# Reading an antibody interface on a phosphopantetheinyl transferase

The surface this antibody Fv covers is a patch of largely hydrophobic strands, bordered by loops rich in charged side chains. It belongs to a 4'-phosphopantetheinyl transferase family protein from Brevibacillus porteri.

Target sequence: MSHSHKLVAFAFSRDRLLGVDVEHLRHIPEMEQLMSYFHPVEREGILRLPSDEQQQAFFDCWTRKEAFVKATGEGLSRPLDSFFMEKQDGSFTVNGAGIRSGDWKIYGFTPGRGYAGAVAIRRERP

Starting design: VH: QVQLQQPGAELVKPGASVKLSCKASGYTFTIDIAHWVKQRPGHGLEWIGEIFPEFDVINYNEKIQKKATLTADKSSSTAFMQLSSLTSEDSAVYYCARFFIDIDEMVWGAGTTVTVSS VL: DILLTQSPAILSVSPGERVSFSCRASQSVRDNLHWYQQRTNGSPRLLIKYATTLASGIPSRFSGSGSGTDFTLSINSVESEDIANYYCQQDYTAPYTFGSGTKLEIK

Co-folded model of the target and the binder:
């Protein structure tokens, strides 16, 4: 059963926005061209990896960025190269114009064997 | 502060099933990943699997014989693990550990001691 | 599976001494290596996450170092409440695995 089309929603029972993305890990002949849409920090980070790790890293990055733009409701209207994710231990924070430091938490997870996933959560301030 | 409640002990007969619970209190969020870990004396700690209830994601340790079925009830903030077809090798302490994503906190239960005895 | 080998199996030290616990992974886990303390009759308690980061509420006498395949947990001045078993754990590749543990004893 494919998980790539399963997770499309904001949860209305919560005080906060969330977004999710899930992708099947697969060979993409045009992966380097698609990486040109990522922020340079992320693209260069993926390209430094051994070639056999780049596919996983690409989908990890793709799912994080998609989860975030879904959570904000912006989708394709926010260019993927206008922000980048910075790893802090097992999660990520978002850096970009109009984004307040600490407002967002991005967490990668494994939806199933052969898949990458990420969830983006807007943090409630005290 | 988030706390996890697990029953302390379960005594079961060989061949039976048992359903273990792990209830979170202190927060009403359901955005967490619940892990289950088995500990037998002399065999160390063994990861059984994880469930992410918000997205209906379940991952099992594929390197061990499947004994466990993971479920969750988000309305009660409770994760469950059912163990089936029990043998003496299933006698162990079973821990739940839940990672609450929005507060970056991993919380462990006190564990349930399962004893399989005729 | 990624095997985590912990050595030595038992450490016996006096209060106030520095101790170090070793964990070697059979293949690189990058920084996805965590350290746990487990006291007798207790549940595991996270000490160090991602090789070097102190978990919330953990005293600063605990520290972690290493990356890839070789990792160290240190206590710079051992206290009596540190009597426990110590485990490393990786979550880089499923199935997630634990080391066999090192028991700390206080003389």
């Amino acid at each position: 059963m494919s998980h790539s089309h399963k997770l499309v929603a904001f949860a209305f029972s919560r005080d906060r926005l969330l977004g999710v993305d899930v992708e099947h890990l697969r060979h993409i002949p045009e992966m380097e061209q698609l990486m040109s849409y990522f922020h340079p920090v992320e693209r260069e980070g993926i390209l430094r990896l051994p070639s056999d790790e780049q596919q996983q890293a690409f989908f990890d990055c793709w799912t994080r960025k998609e989860a975030f733009v879904k959570a904000t409701g912006e989708g394709l209207s926010r260019p993927l190269d206008s922000f980048f994710m910075e790893k802090q231990d097992g999660s990520f924070t978002v850096n970009g114009a109009g984004i307040r430091s600490g407002d967002w938490k991005i967490y990668g997870f494994t939806p199933g064997r052969g898949y990458a996933g990420a969830v983006a959560i807007r943090r409630e301030r005290p | 502060q988030v706390q996890l409640q697990q029953p302390g002990a379960e005594l079961v007969k060989p061949g039976a099933s048992v359903k273990l619970s792990c209830k979170a209190s202190g927060y009403t969020f359901t955005i967490d990943i619940a892990h289950w870990v088995k500990q037998r004396p002399g065999h160390g700690l063994e990861w059984i699997g994880e469930i992410f209830p918000e997205f209906d994601v379940i991952n099992y340790n594929e390197k061990i014989q499947k004994k466990a079925t993971l479920t969750a009830d988000k309305s009660s903030s409770t994760a469950f693990m059912q163990l089936s077809s029990l043998t003496s090798e299933d006698s162990a302490v079973y821990y739940c550990a839940r990672f609450f994503i929005d507060i970056d906190e991993m919380v462990w239960g006190a564990g349930t001691t399962v004893t399989v005895s005729s | 599976d990624i095997l985590l080998t912990q050595s030595p199996a038992i450490l016996s030290v006096s209060p106030g001494e520095r101790v170090s616990f070793s964990c070697r992974a059979s293949q690189s886990v990058r920084d996805n290596l965590h350290w746990y303390q487990q006291r007798t009759n207790g549940s595991p308690r996270l000490l160090i996450k991602y090789a070097t980061t102190l978990a919330s509420g953990i005293p600063s006498r605990f520290s972690g170092s290493g990356s890839g395949t070789d990792f160290t947990l240190s206590i710079n001045s051992v206290e009596s409440e540190d009597i426990a078993n110590y485990y490393c754990q990786q979550d880089y590749t499923a199935p997630y695995t634990f080391g066999s543990g090192t028991k700390l004893e206080i003389k």

Every structure here is predicted, and every binding outcome is inferred from those models without measurement. HC and LC mark the binder's heavy and light chains, each numbered sequentially rather than by an antibody convention.

## Trial 1: LC R to N at position 30, K to Q at position 49

Would LC N30 and Q49 strengthen the binder's grip?

Result: No, the predicted grip weakens. LC R30 forms a salt bridge with target E53, while LC K49 only grazes target D89. Neither neutral replacement holds a steady contact, so the lost charge pair is a plausible cause. The starting design remains the running best.

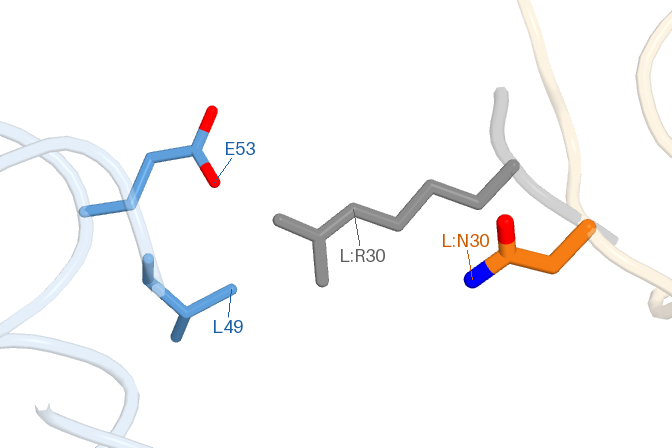
LC R to N at position 30, with the old side chain gray, the new one orange, and target L49 and E53 blue. The close-ups each come from a single predicted structure, whose polar contacts are dashed; the discussion ignores those that don't recur across predictions.

## Trial 2: HC F to N at position 99, LC T to S at position 53

How does binding shift, if at all, with HC N99 and LC S53?

Result: Predicted binding shifts upward, and both substitutions carry forward. In CDR-H3, HC F99 rests against target Y107, which N99 only brushes. LC S53 keeps threonine's hydrogen bond to target D89 but loses its packing. These lighter contacts do not explain the gain.

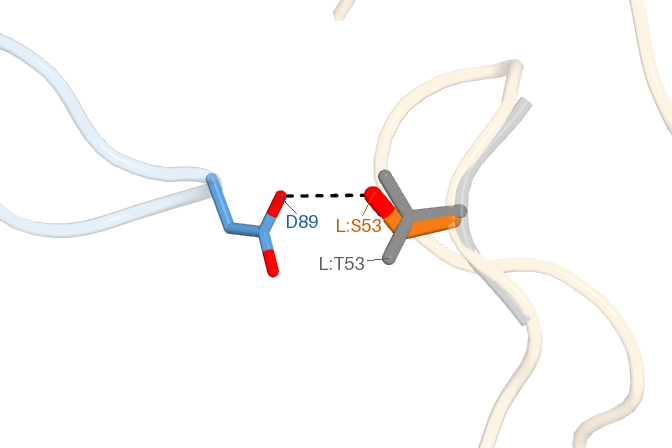
LC T to S at position 53, beside target D89.

## Trial 3: HC F to R at position 29, F to V at position 55

What is the verdict on HC R29 with V55?

Result: Beneficial in the prediction, so both join the running best. HC F29 scarcely reaches target R16, whereas R29 forms salt bridges with target D15 and E124. HC V55 still meets target V20 and F109 but gives up V119, which HC F52 picks up. HC D104 also gains a salt bridge to target R123. Charge pairing, repacking or both may be responsible.

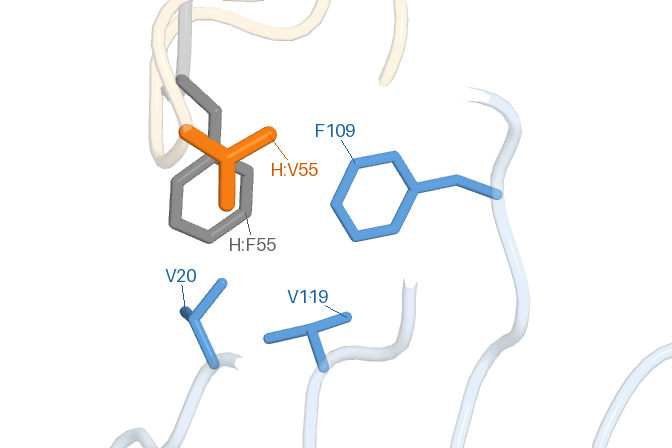
HC F to V at position 55, with target V20, F109 and V119.

## Trial 4: HC F to I at position 52, LC D to Q at position 31

In what direction, if any, would HC I52 and LC Q31 move binding?

Result: Sharply downward, as modelled. In the running best, HC F52 lies against target F109 and V119, and LC D31 pairs with target K87. The variant cannot be placed reliably, so its contacts are unknown. Isoleucine may cover that hydrophobic patch less well than a broad ring.

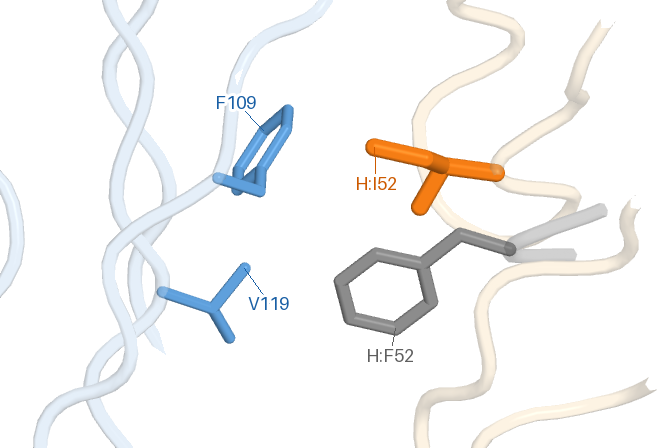
HC F to I at position 52, with target F109 and V119.

## Trial 5: HC I to G at position 101, D to N at position 104

Would HC G101 and N104 tighten the hold on the target?

Result: No, the predicted hold is far weaker. HC I101 nestles against target Y107 and I121, while HC D104 forms salt bridges with target K105 and R123. No dependable pose emerges for the variant. It removes both a hydrophobic side chain and a charge from CDR-H3, and either loss could matter.

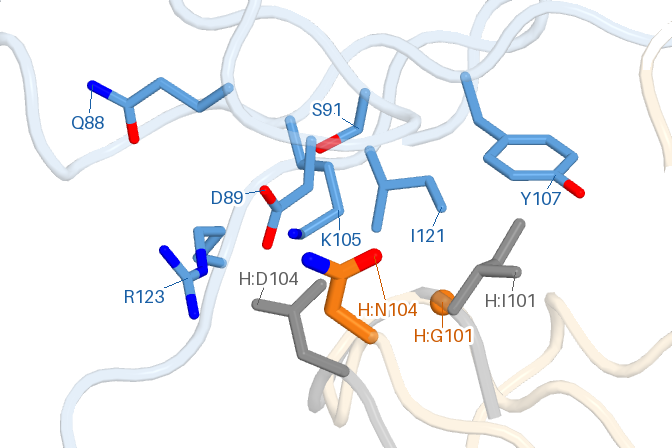
HC I to G at position 101 and D to N at position 104, overlaid on the earlier pose near target K105, Y107, I121 and R123.

## Trial 6: HC R to Y at position 29, N to T at position 99

How does binding respond to HC Y29 and T99?

Result: Computed binding shifts downward. HC Y29 leans on target R16 in place of arginine's salt bridges to target D15 and E124. HC T99 loses asparagine's faint contact with target Y107. The new packing apparently fails to repay these losses.

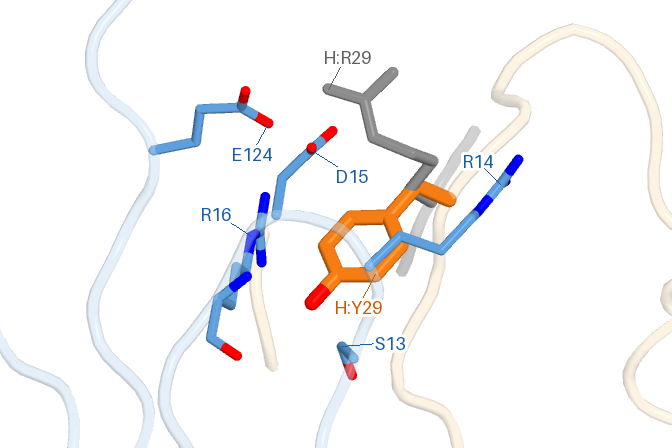
HC R to Y at position 29, near target D15, R16 and E124.

## Trial 7: HC I to N at position 101, LC D to S at position 31

What is the verdict on HC N101 with LC S31?

Result: Strongly detrimental, by prediction. Beforehand, HC I101 contacts target Y107 and I121, and LC D31 pairs with target K87. Afterward, the binder's placement is uncertain. Polar asparagine probably suits that hydrophobic spot poorly, though the LC substitution may contribute.

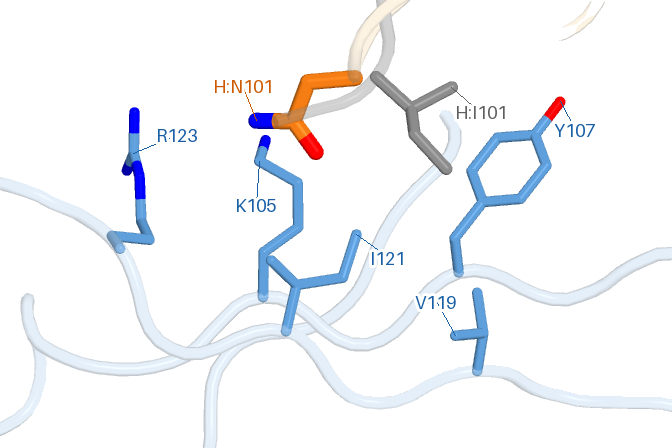
HC I to N at position 101, overlaid on the earlier pose near target Y107, V119 and I121.

## Trial 8: HC V to Y at position 57, LC S to K at position 53

Which way, if either, would HC Y57 and LC K53 move binding?

Result: Steeply downward in the model. HC Y57 keeps valine's contacts with target F109 and P111 and adds T110. LC K53 trades a hydrogen bond to target D89 for packing and a salt bridge. Both look attractive locally, but HC F52 loses target F109. Perhaps the bulky tyrosine displaces a more valuable neighbour.

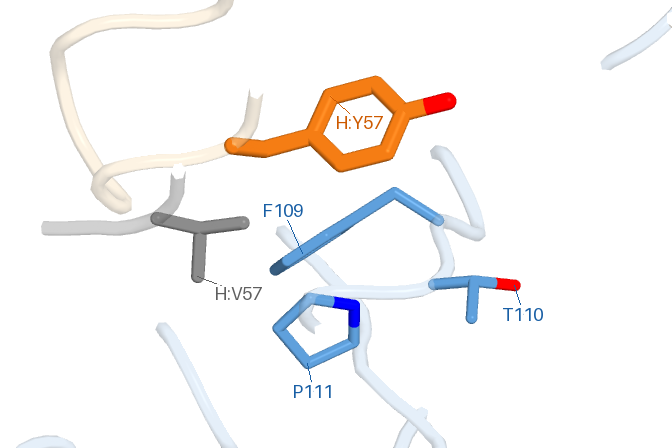
HC V to Y at position 57, with target F109, T110 and P111.

## Trial 9: HC T to S at position 30, E to Y at position 54

Would HC S30 and Y54 strengthen the grip?

Result: No, it is predicted to loosen. HC position 30 has no lasting target contact with either side chain. HC Y54 settles onto target L18, which E54 only skims. The added packing leaves the decline unexplained.

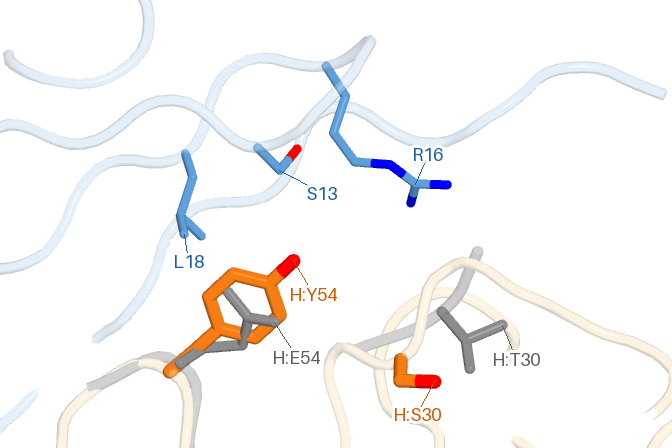
HC E to Y at position 54 and T to S at position 30, with target S13, R16 and L18.

## Trial 10: HC R to Y at position 29, F to V at position 52

How does binding shift, if at all, with HC Y29 and V52?

Result: Predicted binding falls a long way. The running best pairs HC R29 with target D15 and E124, and sets HC F52 against target F109 and V119. The variant has no trustworthy pose. The drop exceeds that of trial 6, which also has HC Y29, suggesting that valine is a poor stand-in for the ring.

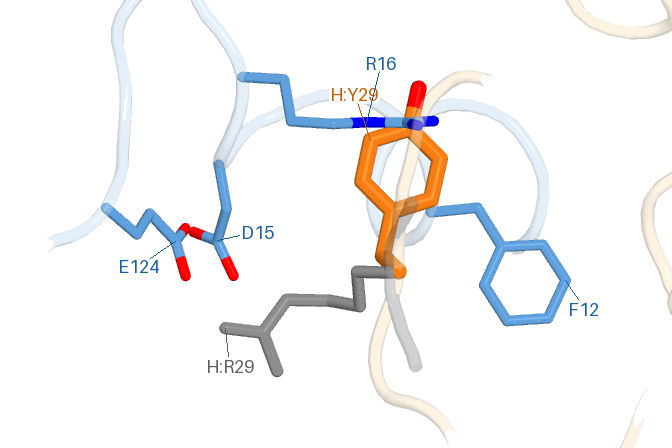
HC R to Y at position 29, overlaid on the earlier pose near target D15, R16 and E124.

## Trial 11: HC I to V at position 101, LC D to S at position 31

What is the verdict on HC V101 with LC S31?

Result: Detrimental, as computed. HC V101 keeps target Y107 but loses I121, LC S31 loses the salt bridge to target K87, and the pose shifts. Trial 7 shares LC S31 and fares worse still, which suggests that HC position 101 prefers a hydrophobic side chain.

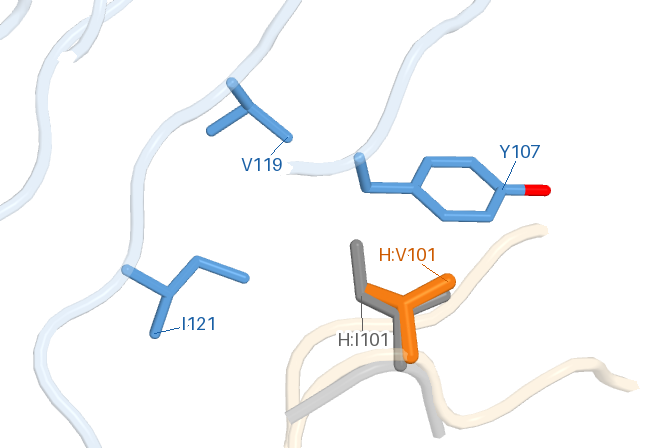
HC I to V at position 101, with target Y107, V119 and I121.

## Trial 12: LC D to N at position 31, A to L at position 94

In what direction, if any, would LC N31 and L94 move binding?

Result: Upward in the prediction, and both carry forward. LC A94 has no steady partner, but L94 reaches target T110 and G112 and makes a backbone hydrogen bond to target R113. LC N31 holds target K87 by a hydrogen bond instead of a salt bridge, and HC D104 loses target R123. The new CDR-L3 contacts plausibly outweigh the lost charge pairs.

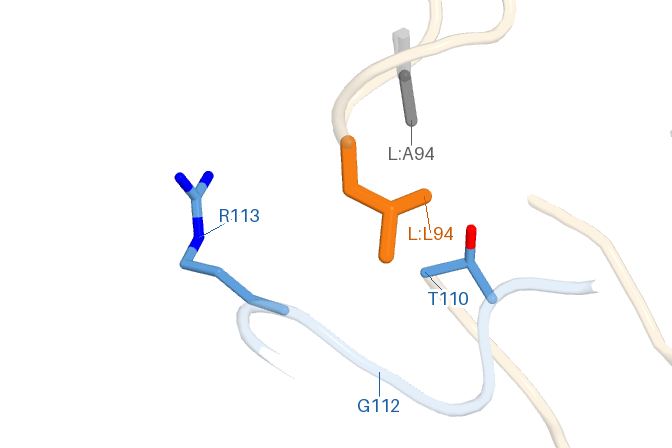
LC A to L at position 94, with target T110, G112 and R113.

## Trial 13: HC F to I at position 52, N to I at position 59

Would HC I52 and I59 strengthen the hold?

Result: No, the modelled hold weakens greatly, and no reliable pose remains. HC F52 normally covers target F109 and V119, while HC N59 hydrogen-bonds to the backbone of target T110, which an isoleucine side chain cannot do. Every replacement of HC F52 accompanies a large drop, although none is tested alone.

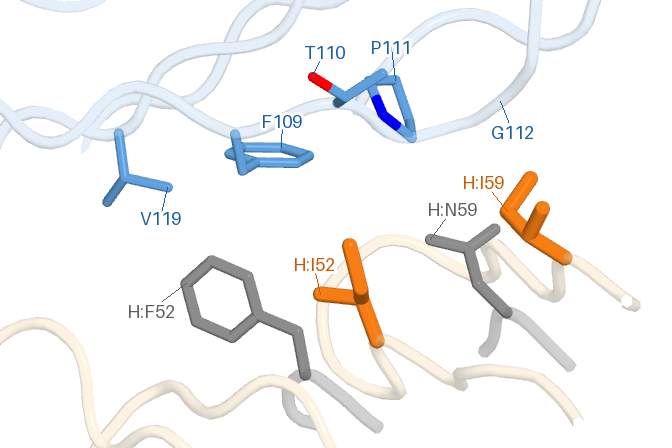
HC F to I at position 52 and N to I at position 59, with target F109, T110 and V119.

## Trial 14: HC R to Q at position 29, LC Y to N at position 50

How does binding shift, if at all, with HC Q29 and LC N50?

Result: Predicted binding stays about level, and the running best stands. HC Q29 exchanges a salt bridge with target E124 for a backbone hydrogen bond to target R16. LC Y50 lies on target D89 and G90, whereas N50 merely grazes target K87 and G90. LC K49 and S53 lose their polar bonds to target D89. Meanwhile HC I31 and E54 gain target L17, and LC S28 hydrogen-bonds to target E53, so gains may offset losses.

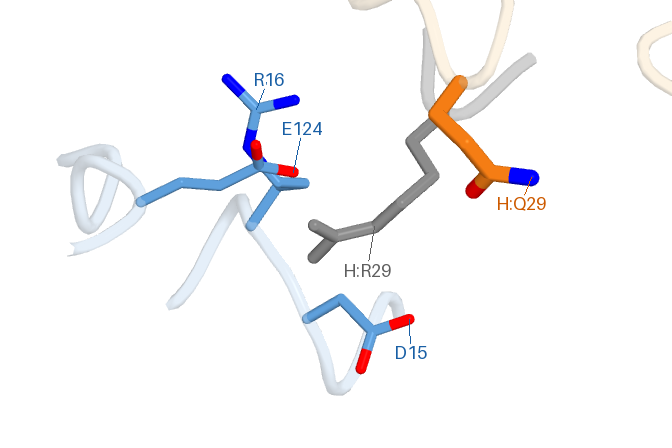
HC R to Q at position 29, with target D15, R16 and E124.

## What does this target want from a binder?

The overall best design comes from trial 12, with predicted binding far better than at the start and a confidently modelled interface. It carries HC R29, V55 and N99 with LC N31, S53 and L94.

Final design: VH: QVQLQQPGAELVKPGASVKLSCKASGYTRTIDIAHWVKQRPGHGLEWIGEIFPEVDVINYNEKIQKKATLTADKSSSTAFMQLSSLTSEDSAVYYCARNFIDIDEMVWGAGTTVTVSS VL: DILLTQSPAILSVSPGERVSFSCRASQSVRNNLHWYQQRTNGSPRLLIKYATSLASGIPSRFSGSGSGTDFTLSINSVESEDIANYYCQQDYTLPYTFGSGTKLEIK

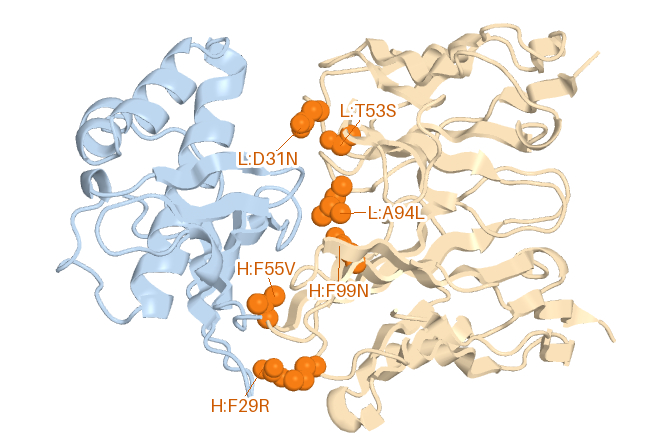
The final complex, with the target pale blue, the binder pale orange, and side chains that differ from the start as orange spheres.

The predictions favor a hydrophobic centre: aromatic HC F52 on target F109 and V119, and aliphatic HC I101 on target Y107 and I121. Compact valines at HC positions 55 and 57 accompany the ring, while LC L94 and the amide of HC N59 engage the loop around target T110.

At the rim, the favored design matches charges, pairing HC R29, E62, D102 and D104 with target E124, R113, R16 and K105, respectively, and LC R30 and K49 with target E53 and D89. There is some latitude here, since neutral amides at HC position 29 and LC position 31 appear in variants that hold level or improve.

Because the substitutions come in pairs, individual credit remains an inference. With that caution, the predictions discourage removing the ring at HC position 52, making HC position 101 smaller or polar, adding bulk at HC position 57, and neutralizing LC R30 and K49 together. They favor new contacts that leave the hydrophobic centre intact.